Designing a minibinder against PTS fructose transporter subunit IIB

The target was subunit IIB of a fructose phosphotransferase system (PTS) transporter from Bacillaceae, possibly a single domain of it.

Target sequence: MKQFKVLSICGSGTVTSTMVAEKVKEEMALRGISLTTNTGKPTEALSLAQTGQYDVVVHTSPLPEGDYGIPRISSISCLTGIGEEEFFDEVEETLKSLS

Starting binder, 91 residues: SNSSEDKDDDEGIKLLKKIVDLLKKDFRGMKKDAEKGDDDDKDELKSLLKEYVEMWIGVFLKLVKKFGLDPDSERVKELLDEIEKLKDEVN

Predicted starting complex, target first:
């Protein structure tokens, strides 16, 4: 099975991005999808995405404009509880499209 | 101390407080990074920081609706004021 790499971004790079990364990893594992996560700040998100090391960005903060080269999915629903299932569905569909 | 409706409102307020606390921690880290650049970089990072706070004001109001809280109640207004004060810190 392919192991995906997810970049989780929030304003501080640690607080909400870590929560989201843990939720995404856990929920995708329940759906049979293996992944690793890294966290980061909005100011480093573009350069990290451009390394080619990540399959998708999930983010609770706004992101600077630029060509990320990979899909970006808002993860605010993980914090609010509104639309959380749809968020996980979108992550799953995105990752499955890469395999 | 005798109303289940007050207890349900208390749970919504507790969840909003936890979210505001997370936002404050996230904001402090982002603000610290914004303060490290030279003057031109600081202006760009301040704009992103303002956008972040404005986004969270919108999220907060959606959660008030989701939790069935009165947006005009003193408890909700106090929490929203905490978020809006973060905008003043960006300036």
């Amino acid at each position: 099975m392919k192991q995906f790499k997810v970049l989780s971004i929030c304003g501080s790079g640690t607080v909400t991005s870590t929560m989201v990364a843990e939720k995404v990893k856990e929920e995708m594992a329940l759906r049979g999808i293996s992944l690793t996560t890294n966290t980061g700040k909005p100011t480093e998100a573009l350069s990290l995405a451009q390394t080619g090391q990540y399959d998708v960005v999930v983010h609770t903060s706004p992101l600077p404009e630029g060509d990320y080269g990979i899909p970006r999915i808002s993860s605010i629903s993980c914090l609010t509880g509104i639309g959380e299932e749809e968020f996980f569905d979108e992550v799953e569909e995105t990752l499955k499209s890469l395999s | 101390s005798n109303s289940s409706e007050d207890k349900d409102d208390d749970e919504g307020i507790k969840l909003l407080k936890k979210i505001v606390d997370l936002l404050k921690k996230d904001f402090r880290g982002m603000k610290k990074d914004a303060e490290k650049g030279d003057d031109d970089d600081k202006d760009e990072l301040k704009s992103l920081l303002k956008e972040y706070v404005e986004m969270w004001i919108g999220v907060f109001l959606k959660l008030v609706k989701k939790f069935g809280l009165d947006p005009d109640s003193e408890r909700v207004k106090e929490l929203l004021d905490e978020i809006e004060k973060l905008k003043d810190e960006v300036n």

The site on the target comprised the Cys10-Gly11-Ser12 loop and nearby Val15 and Thr16, the Lys41 to Thr43 stretch, a loop from Thr60 to Glu65, and a largely nonpolar patch of Ile76, Leu79, Thr80 and Ile82. The binder faced it with two helices.

All structures and outcomes here were computed by structure prediction, and none was measured in an assay. Each round changed the working design, the best binder so far, and was compared with it.

Round 1 changed the binder's Leu22 to Val, Leu45 to Phe, Leu48 to Gly and Tyr52 to Phe. Predicted binding was reduced, and the changes were dropped. Leu48 had rested against target Pro62 and Pro64, and glycine offers no side chain to cover those rings. The variant could not be placed reliably, however, so its contacts could not identify a cause.

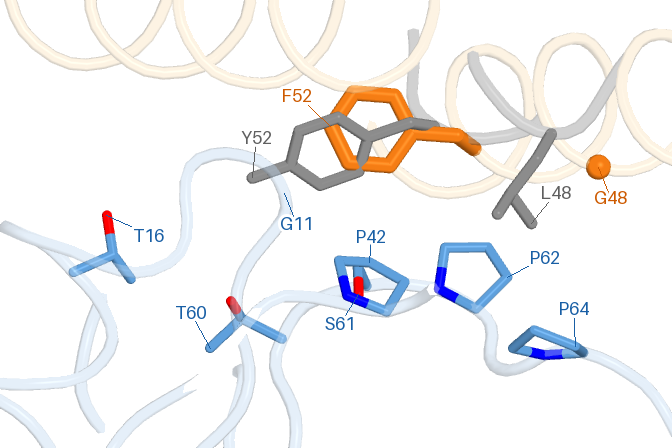
Tyr52 to Phe and Leu48 to Gly near target Gly11, Pro62 and Pro64, with old side chains gray, new ones orange and target residues blue. Only one of the repeated predictions is pictured each time, with dashes for its possible hydrogen bonds; the description keeps to bonds found in a majority of the models.

Round 2 changed Leu22 to Lys, Leu48 to Ile, Leu63 to Asp and Lys66 to Asn. The predicted effect was strongly negative, and nothing was kept. Binder Leu22 had met target Val15 and Met19, and binder Leu63 had met target Thr80. Charges at these formerly nonpolar contacts may have been costly to bury, though no dependable pose emerged to show it.

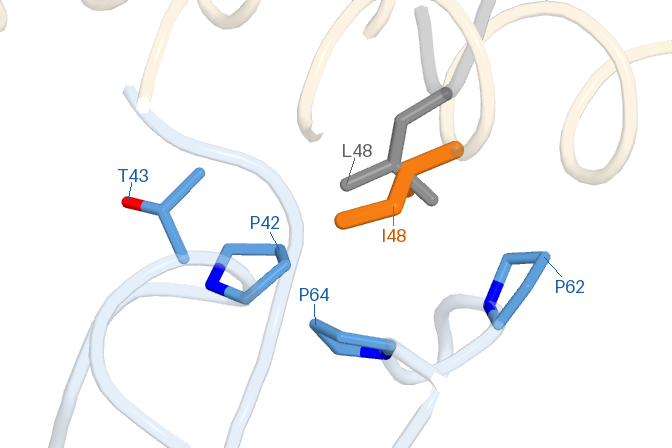
Leu48 to Ile beside target Pro42, Pro62 and Pro64.

Round 3 changed Tyr52 to Phe and Lys66 to Leu. Predicted binding was improved, and this became the working design. Phe52 stayed against target Ser61 and Pro62 but left Gly11, while Leu66 only grazed target Ile82. Binder Asp26 traded hydrogen bonds to the target's Gly11 and Ser12 backbone for bonding to Thr16, and binder Lys25 reached target Val15. Removing a partly buried hydroxyl may have helped, but neither change was tested alone.

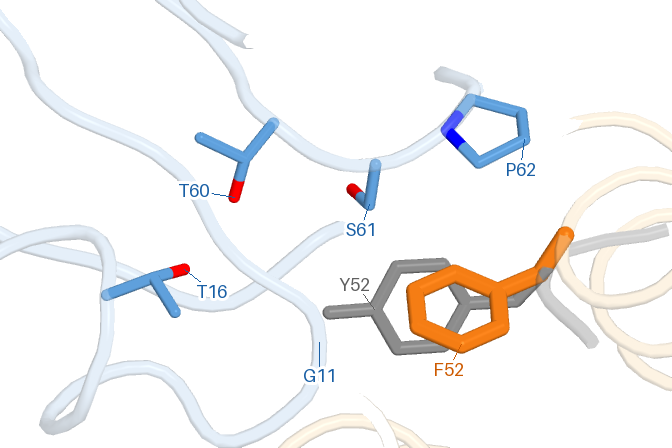
Tyr52 to Phe near target Gly11, Ser61 and Pro62.

Round 4 changed only Leu15 to His. The predicted effect was positive, and the histidine was kept. Leucine, in the first helix, had just brushed target Thr80, whereas histidine formed a hydrogen bond to that residue's backbone. A polar ring can satisfy an exposed backbone group as a hydrocarbon cannot, which probably explains the gain.

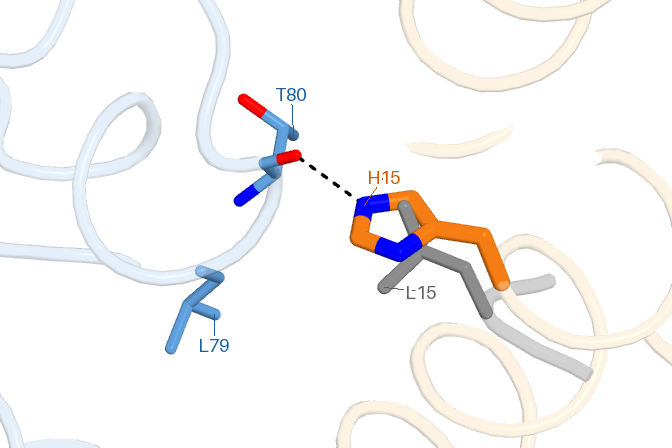
Leu15 to His beside target Leu79 and Thr80.

Round 5 changed Lys25 to Ile and Asp39 to Glu. Predicted binding was essentially unchanged, so the working design stood. Isoleucine lay against target Val15 as lysine had, suggesting that either hydrocarbon surface would serve. Position 39 made no lasting contact with either acid. A new backbone hydrogen bond between binder Met30 and target Gly11 brought no evident benefit.

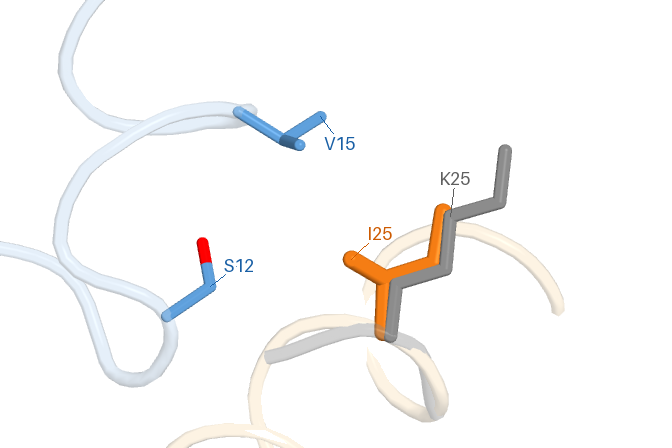
Lys25 to Ile beside target Ser12 and Val15.

Round 6 changed Leu22 to Gln, Asp26 to Glu, Glu44 to Asp and Val59 to Ala. By the model, this variant was far less likely to bind, and it was discarded. Gln22 moved from the target's Thr16 and Met19 to its Leu79. The longer Glu26 still hydrogen-bonded to target Ser12 and Thr16 but lost Cys10. The shorter Asp44 lost target Pro64, and Ala59 hardly reached target Ile76. Several losses in packing may have added up.

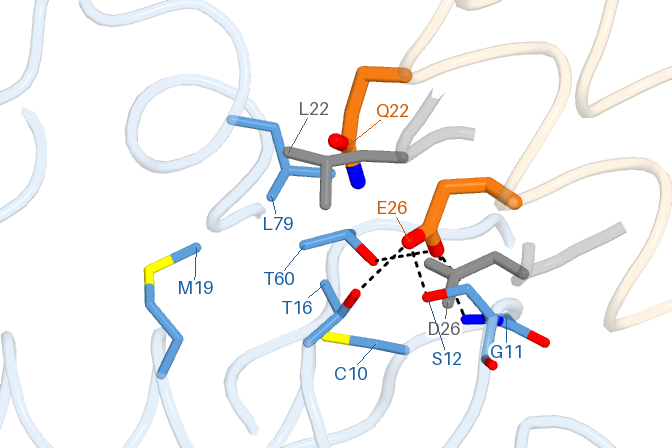
Asp26 to Glu and Leu22 to Gln among target Cys10, Ser12, Thr16, Met19 and Leu79.

Round 7 changed Leu48 to Val, Glu51 to Ile and Val59 to Met. Predicted binding was sharply reduced, and all three were rejected. Binder Leu48 had spanned target Pro62, Leu63 and Pro64. Valine may have been too short for that, and methionine may have crowded target Ile76, but the variant's placement was too uncertain to tell.

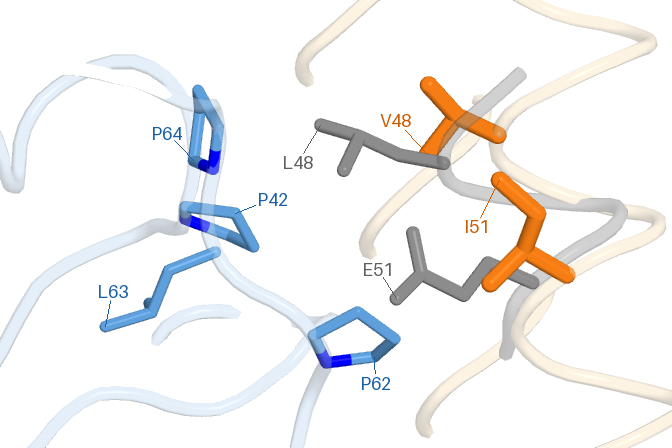
Leu48 to Val and Glu51 to Ile near target Pro62 and Pro64, with the variant laid onto the earlier design's pose.

Round 8 changed Leu48 to Phe, Val59 to Gln and Phe67 to Val. The predicted effect was negative, leaving the working design in place. Phe48 kept leucine's partners and added target Pro42, but binder Leu45 lost target Thr43, perhaps displaced by the ring. Gln59 put a polar amide against target Ile76, and Val67 gave up a faint contact with target Ile82. Any of these could have contributed.

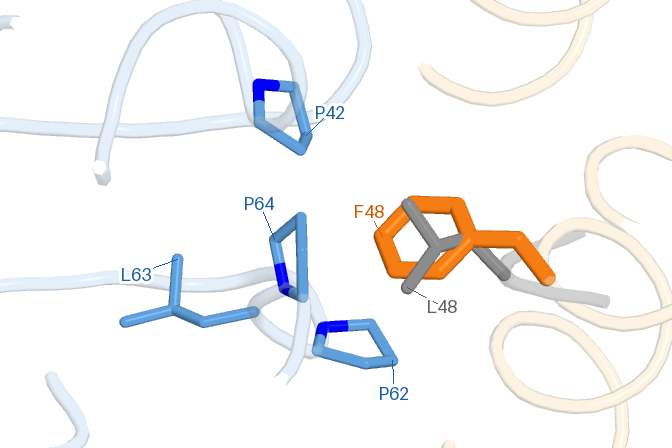
Leu48 to Phe among target Pro42, Pro62, Leu63 and Pro64.

Round 9 changed Asp33 to Ser and Glu51 to Lys. Predicted binding stayed about level, and neither was adopted. Ser33 lost the salt bridge to target Lys41, while Lys51 leaned on target Pro62 as glutamate had. Unless the effects cancelled, the salt bridge was worth little, and position 51 served through its carbon chain whatever its charge.

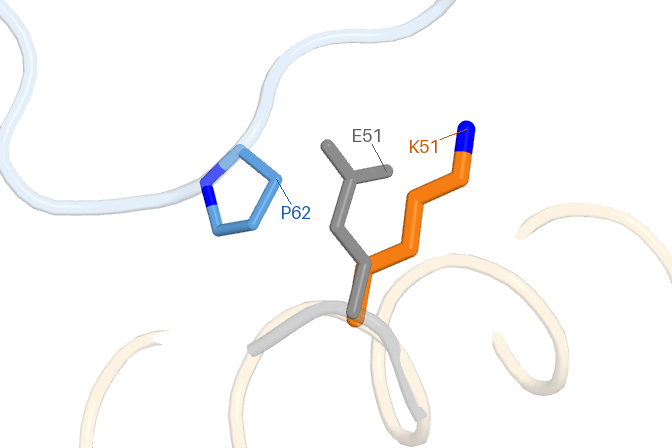
Glu51 to Lys beside target Pro62.

Round 10 changed Ile19 to Val, Met55 to Glu, Leu63 to Met and Leu66 to His. The model made this variant more likely to bind, and it became the working design. Met63 extended from the target's Thr80 to its Ile82, which His66 also met more fully than leucine had. Val19 only skimmed target Leu79 and Thr80, and Glu55 kept target Ile76 but lost Pro62. Binder Asp26 and Met30 gained hydrogen bonds to the backbone of target Ser12 and Gly11, respectively. Better coverage of Ile82 was one plausible contributor.

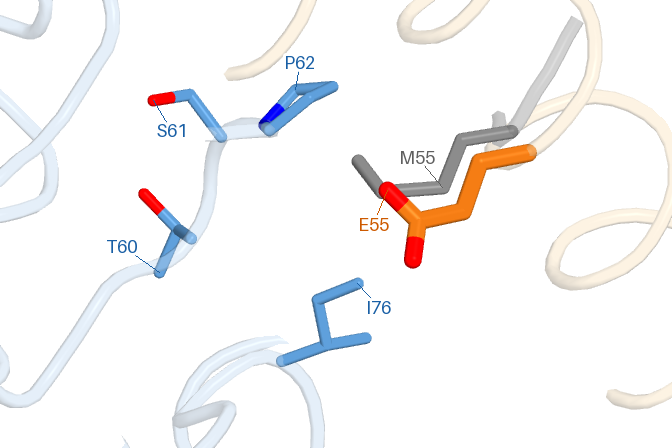
Met55 to Glu near target Pro62 and Ile76.

Round 11 changed Lys25 to Ile, Asp41 to Met, Trp56 to Lys and Val90 to Ile. Predicted binding was improved, and all four were carried forward. Tryptophan had covered target Ile76, Leu79 and Thr80. Lysine kept Ile76 and hydrogen-bonded to the target's Thr60 backbone, while binder Val19, Leu22 and Leu23 closed around target Leu79. Met41 made a new contact with target Thr43, Ile25 touched the target only lightly, and position 90 stayed clear. Lys56 and Met41 seemed the likeliest contributors, even as binder Asp26 lost target Thr16.

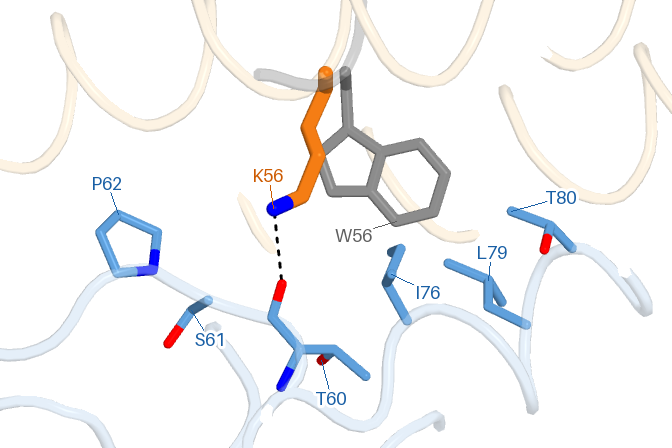
Trp56 to Lys among target Thr60, Ile76, Leu79 and Thr80.

Round 12 changed Asp21 to Ala. Predicted binding was about the same, and aspartate stayed. Neither side chain engaged the target steadily, and binder Leu23 slipped off target Leu79 without apparent cost.

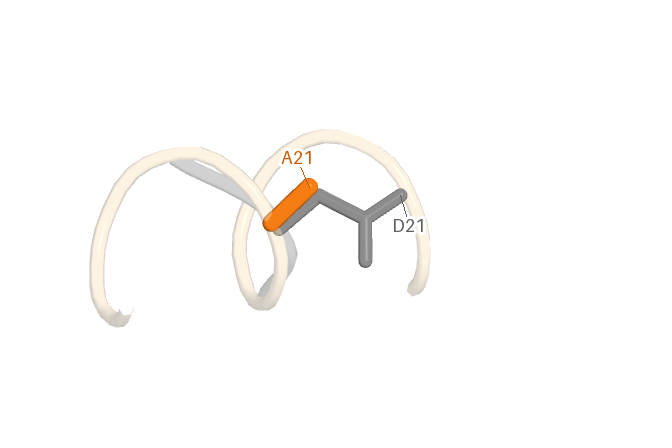
Asp21 to Ala, with no target residue close enough to be drawn.

Round 13 changed Val19 to Ile, Met30 to Arg, Leu45 to Tyr and Phe52 to Ala. The predicted effect was heavily negative, and the set was abandoned. Binder Met30 had lain against target Gly11 and Pro42, and binder Phe52 against target Ser61 and Pro62. Adding a charge while removing the neighbouring ring could have disrupted the centre of the interface, although no trustworthy pose was available to check.

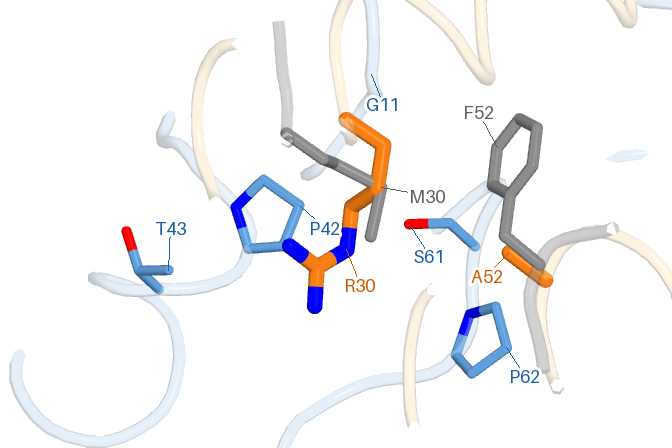
Met30 to Arg and Phe52 to Ala near target Gly11, Pro42 and Pro62.

Round 14 changed only Asp26 to Asn. Predicted binding was greatly reduced, so aspartate was retained. It had touched target Cys10 and Gly11 and hydrogen-bonded to both the side chain and backbone of Ser12. Asparagine held only Gly11, bonding to its backbone, and binder Val19 and Leu23 lost target Leu79. The two side chains are nearly the same size, so the loop probably favored a carboxylate, whose oxygens both accept hydrogen bonds, much as a phosphate's do.

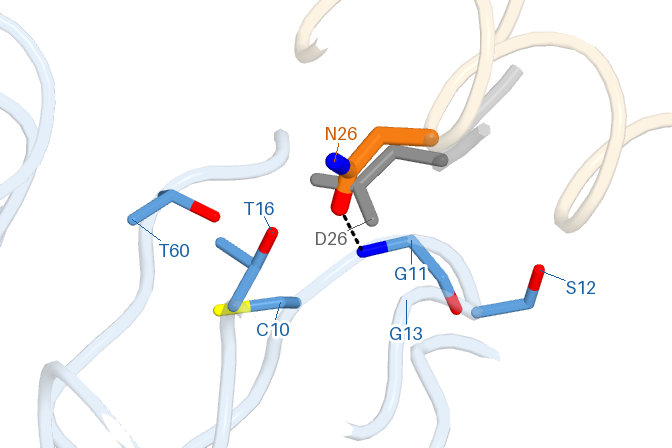
Asp26 to Asn beside target Cys10, Gly11, Ser12 and Thr16.

Round 15 changed Glu51 to Asp, Phe52 to Met, Glu55 to Arg and Met63 to Tyr. The variant was much less likely to bind, by the model, and was set aside. The first three positions had bordered target Pro62, and Met63 had bridged target Thr80 and Ile82. A shorter side chain at 51 and the loss of the ring at 52 may have uncovered the proline, but the new contacts could not be established.

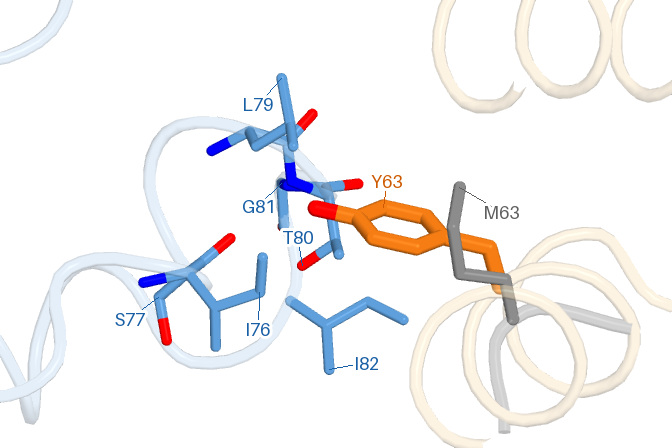
Met63 to Tyr near target Thr80 and Ile82, with the variant laid onto the earlier design's pose.

Round 16 changed Ser3 to Pro, Asp6 to Lys and Lys50 to His. The predicted effect was negligible, and none was kept. These positions had no stable target contact before or after, and a little extra packing between binder His15 and target Thr80 made no clear difference.

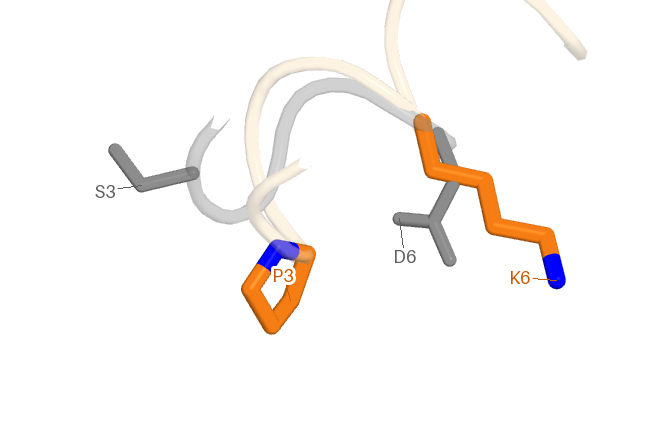
Ser3 to Pro and Asp6 to Lys, with the old binder laid onto the new pose and no target residue close enough to be drawn.

Round 17 changed Lys18 to Arg, Met30 to Tyr and Glu51 to Leu. Predicted binding was improved, and all three were kept. Tyr30 retained methionine's contacts with target Gly11 and Pro42, reached on to Ser61 and Pro62, and hydrogen-bonded to the Pro62 backbone. Leu51 offered that proline a nonpolar surface, while position 18 remained off the interface. Binder Asp26 gained hydrogen bonds to target Thr16 and Thr60, and binder Val19, Leu22 and Leu23 released target Leu79. Tyrosine's ring and hydroxyl offered an attractive explanation, though that change was not isolated.

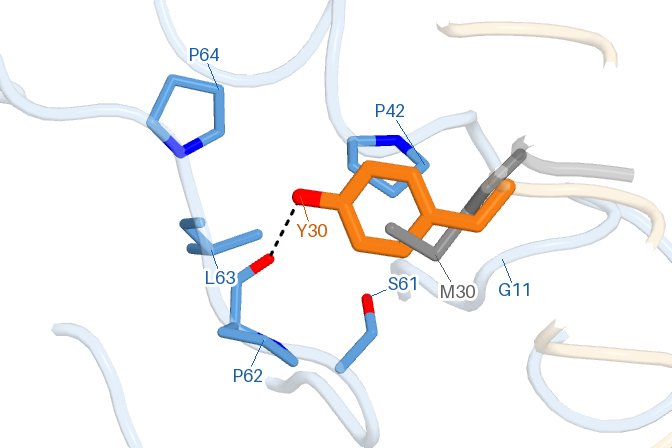
Met30 to Tyr among target Gly11, Pro42, Ser61 and Pro62.

This variant was the best overall, with a confidently modelled interface and predicted binding far better than at the start.

Final binder: SNSSEDKDDDEGIKHLKRVVDLLKIDFRGYKKDAEKGDDDMKDELKSLLKLFVEEKIGVFLKMVKHFGLDPDSERVKELLDEIEKLKDEIN

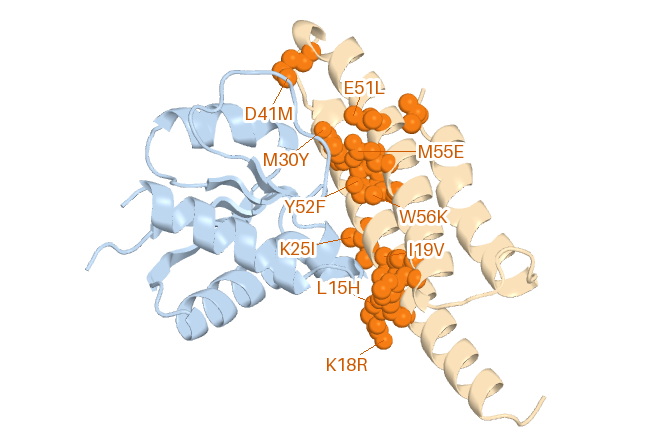
The whole final complex, with the target pale blue, the binder pale orange and side chains that differ from the start as orange spheres.

For this target, the predictions favored hydrogen bonding at its loops, surrounded by fitted nonpolar packing. The clearest evidence came from single changes: aspartate at binder position 26, facing the target's Cys10 loop, and histidine at 15, bonding to the target's Thr80 backbone. With less certain individual credit, they favored binder Tyr30, Leu48, Leu51 and Phe52 around target Pro62, binder Lys56 reaching the target's Thr60 backbone, binder Val59 against target Ile76, and binder Met63 and His66 covering target Ile82.

The predictions argued most directly against replacing the carboxylate at binder position 26 with an amide. They also suggested caution about removing the aromatic ring at 52, adding charge at 30 or 63, or replacing Leu22, Leu48 or Val59, since every such variant fared worse, though always with other changes present. Changes confined to positions away from the interface offered no predicted gain.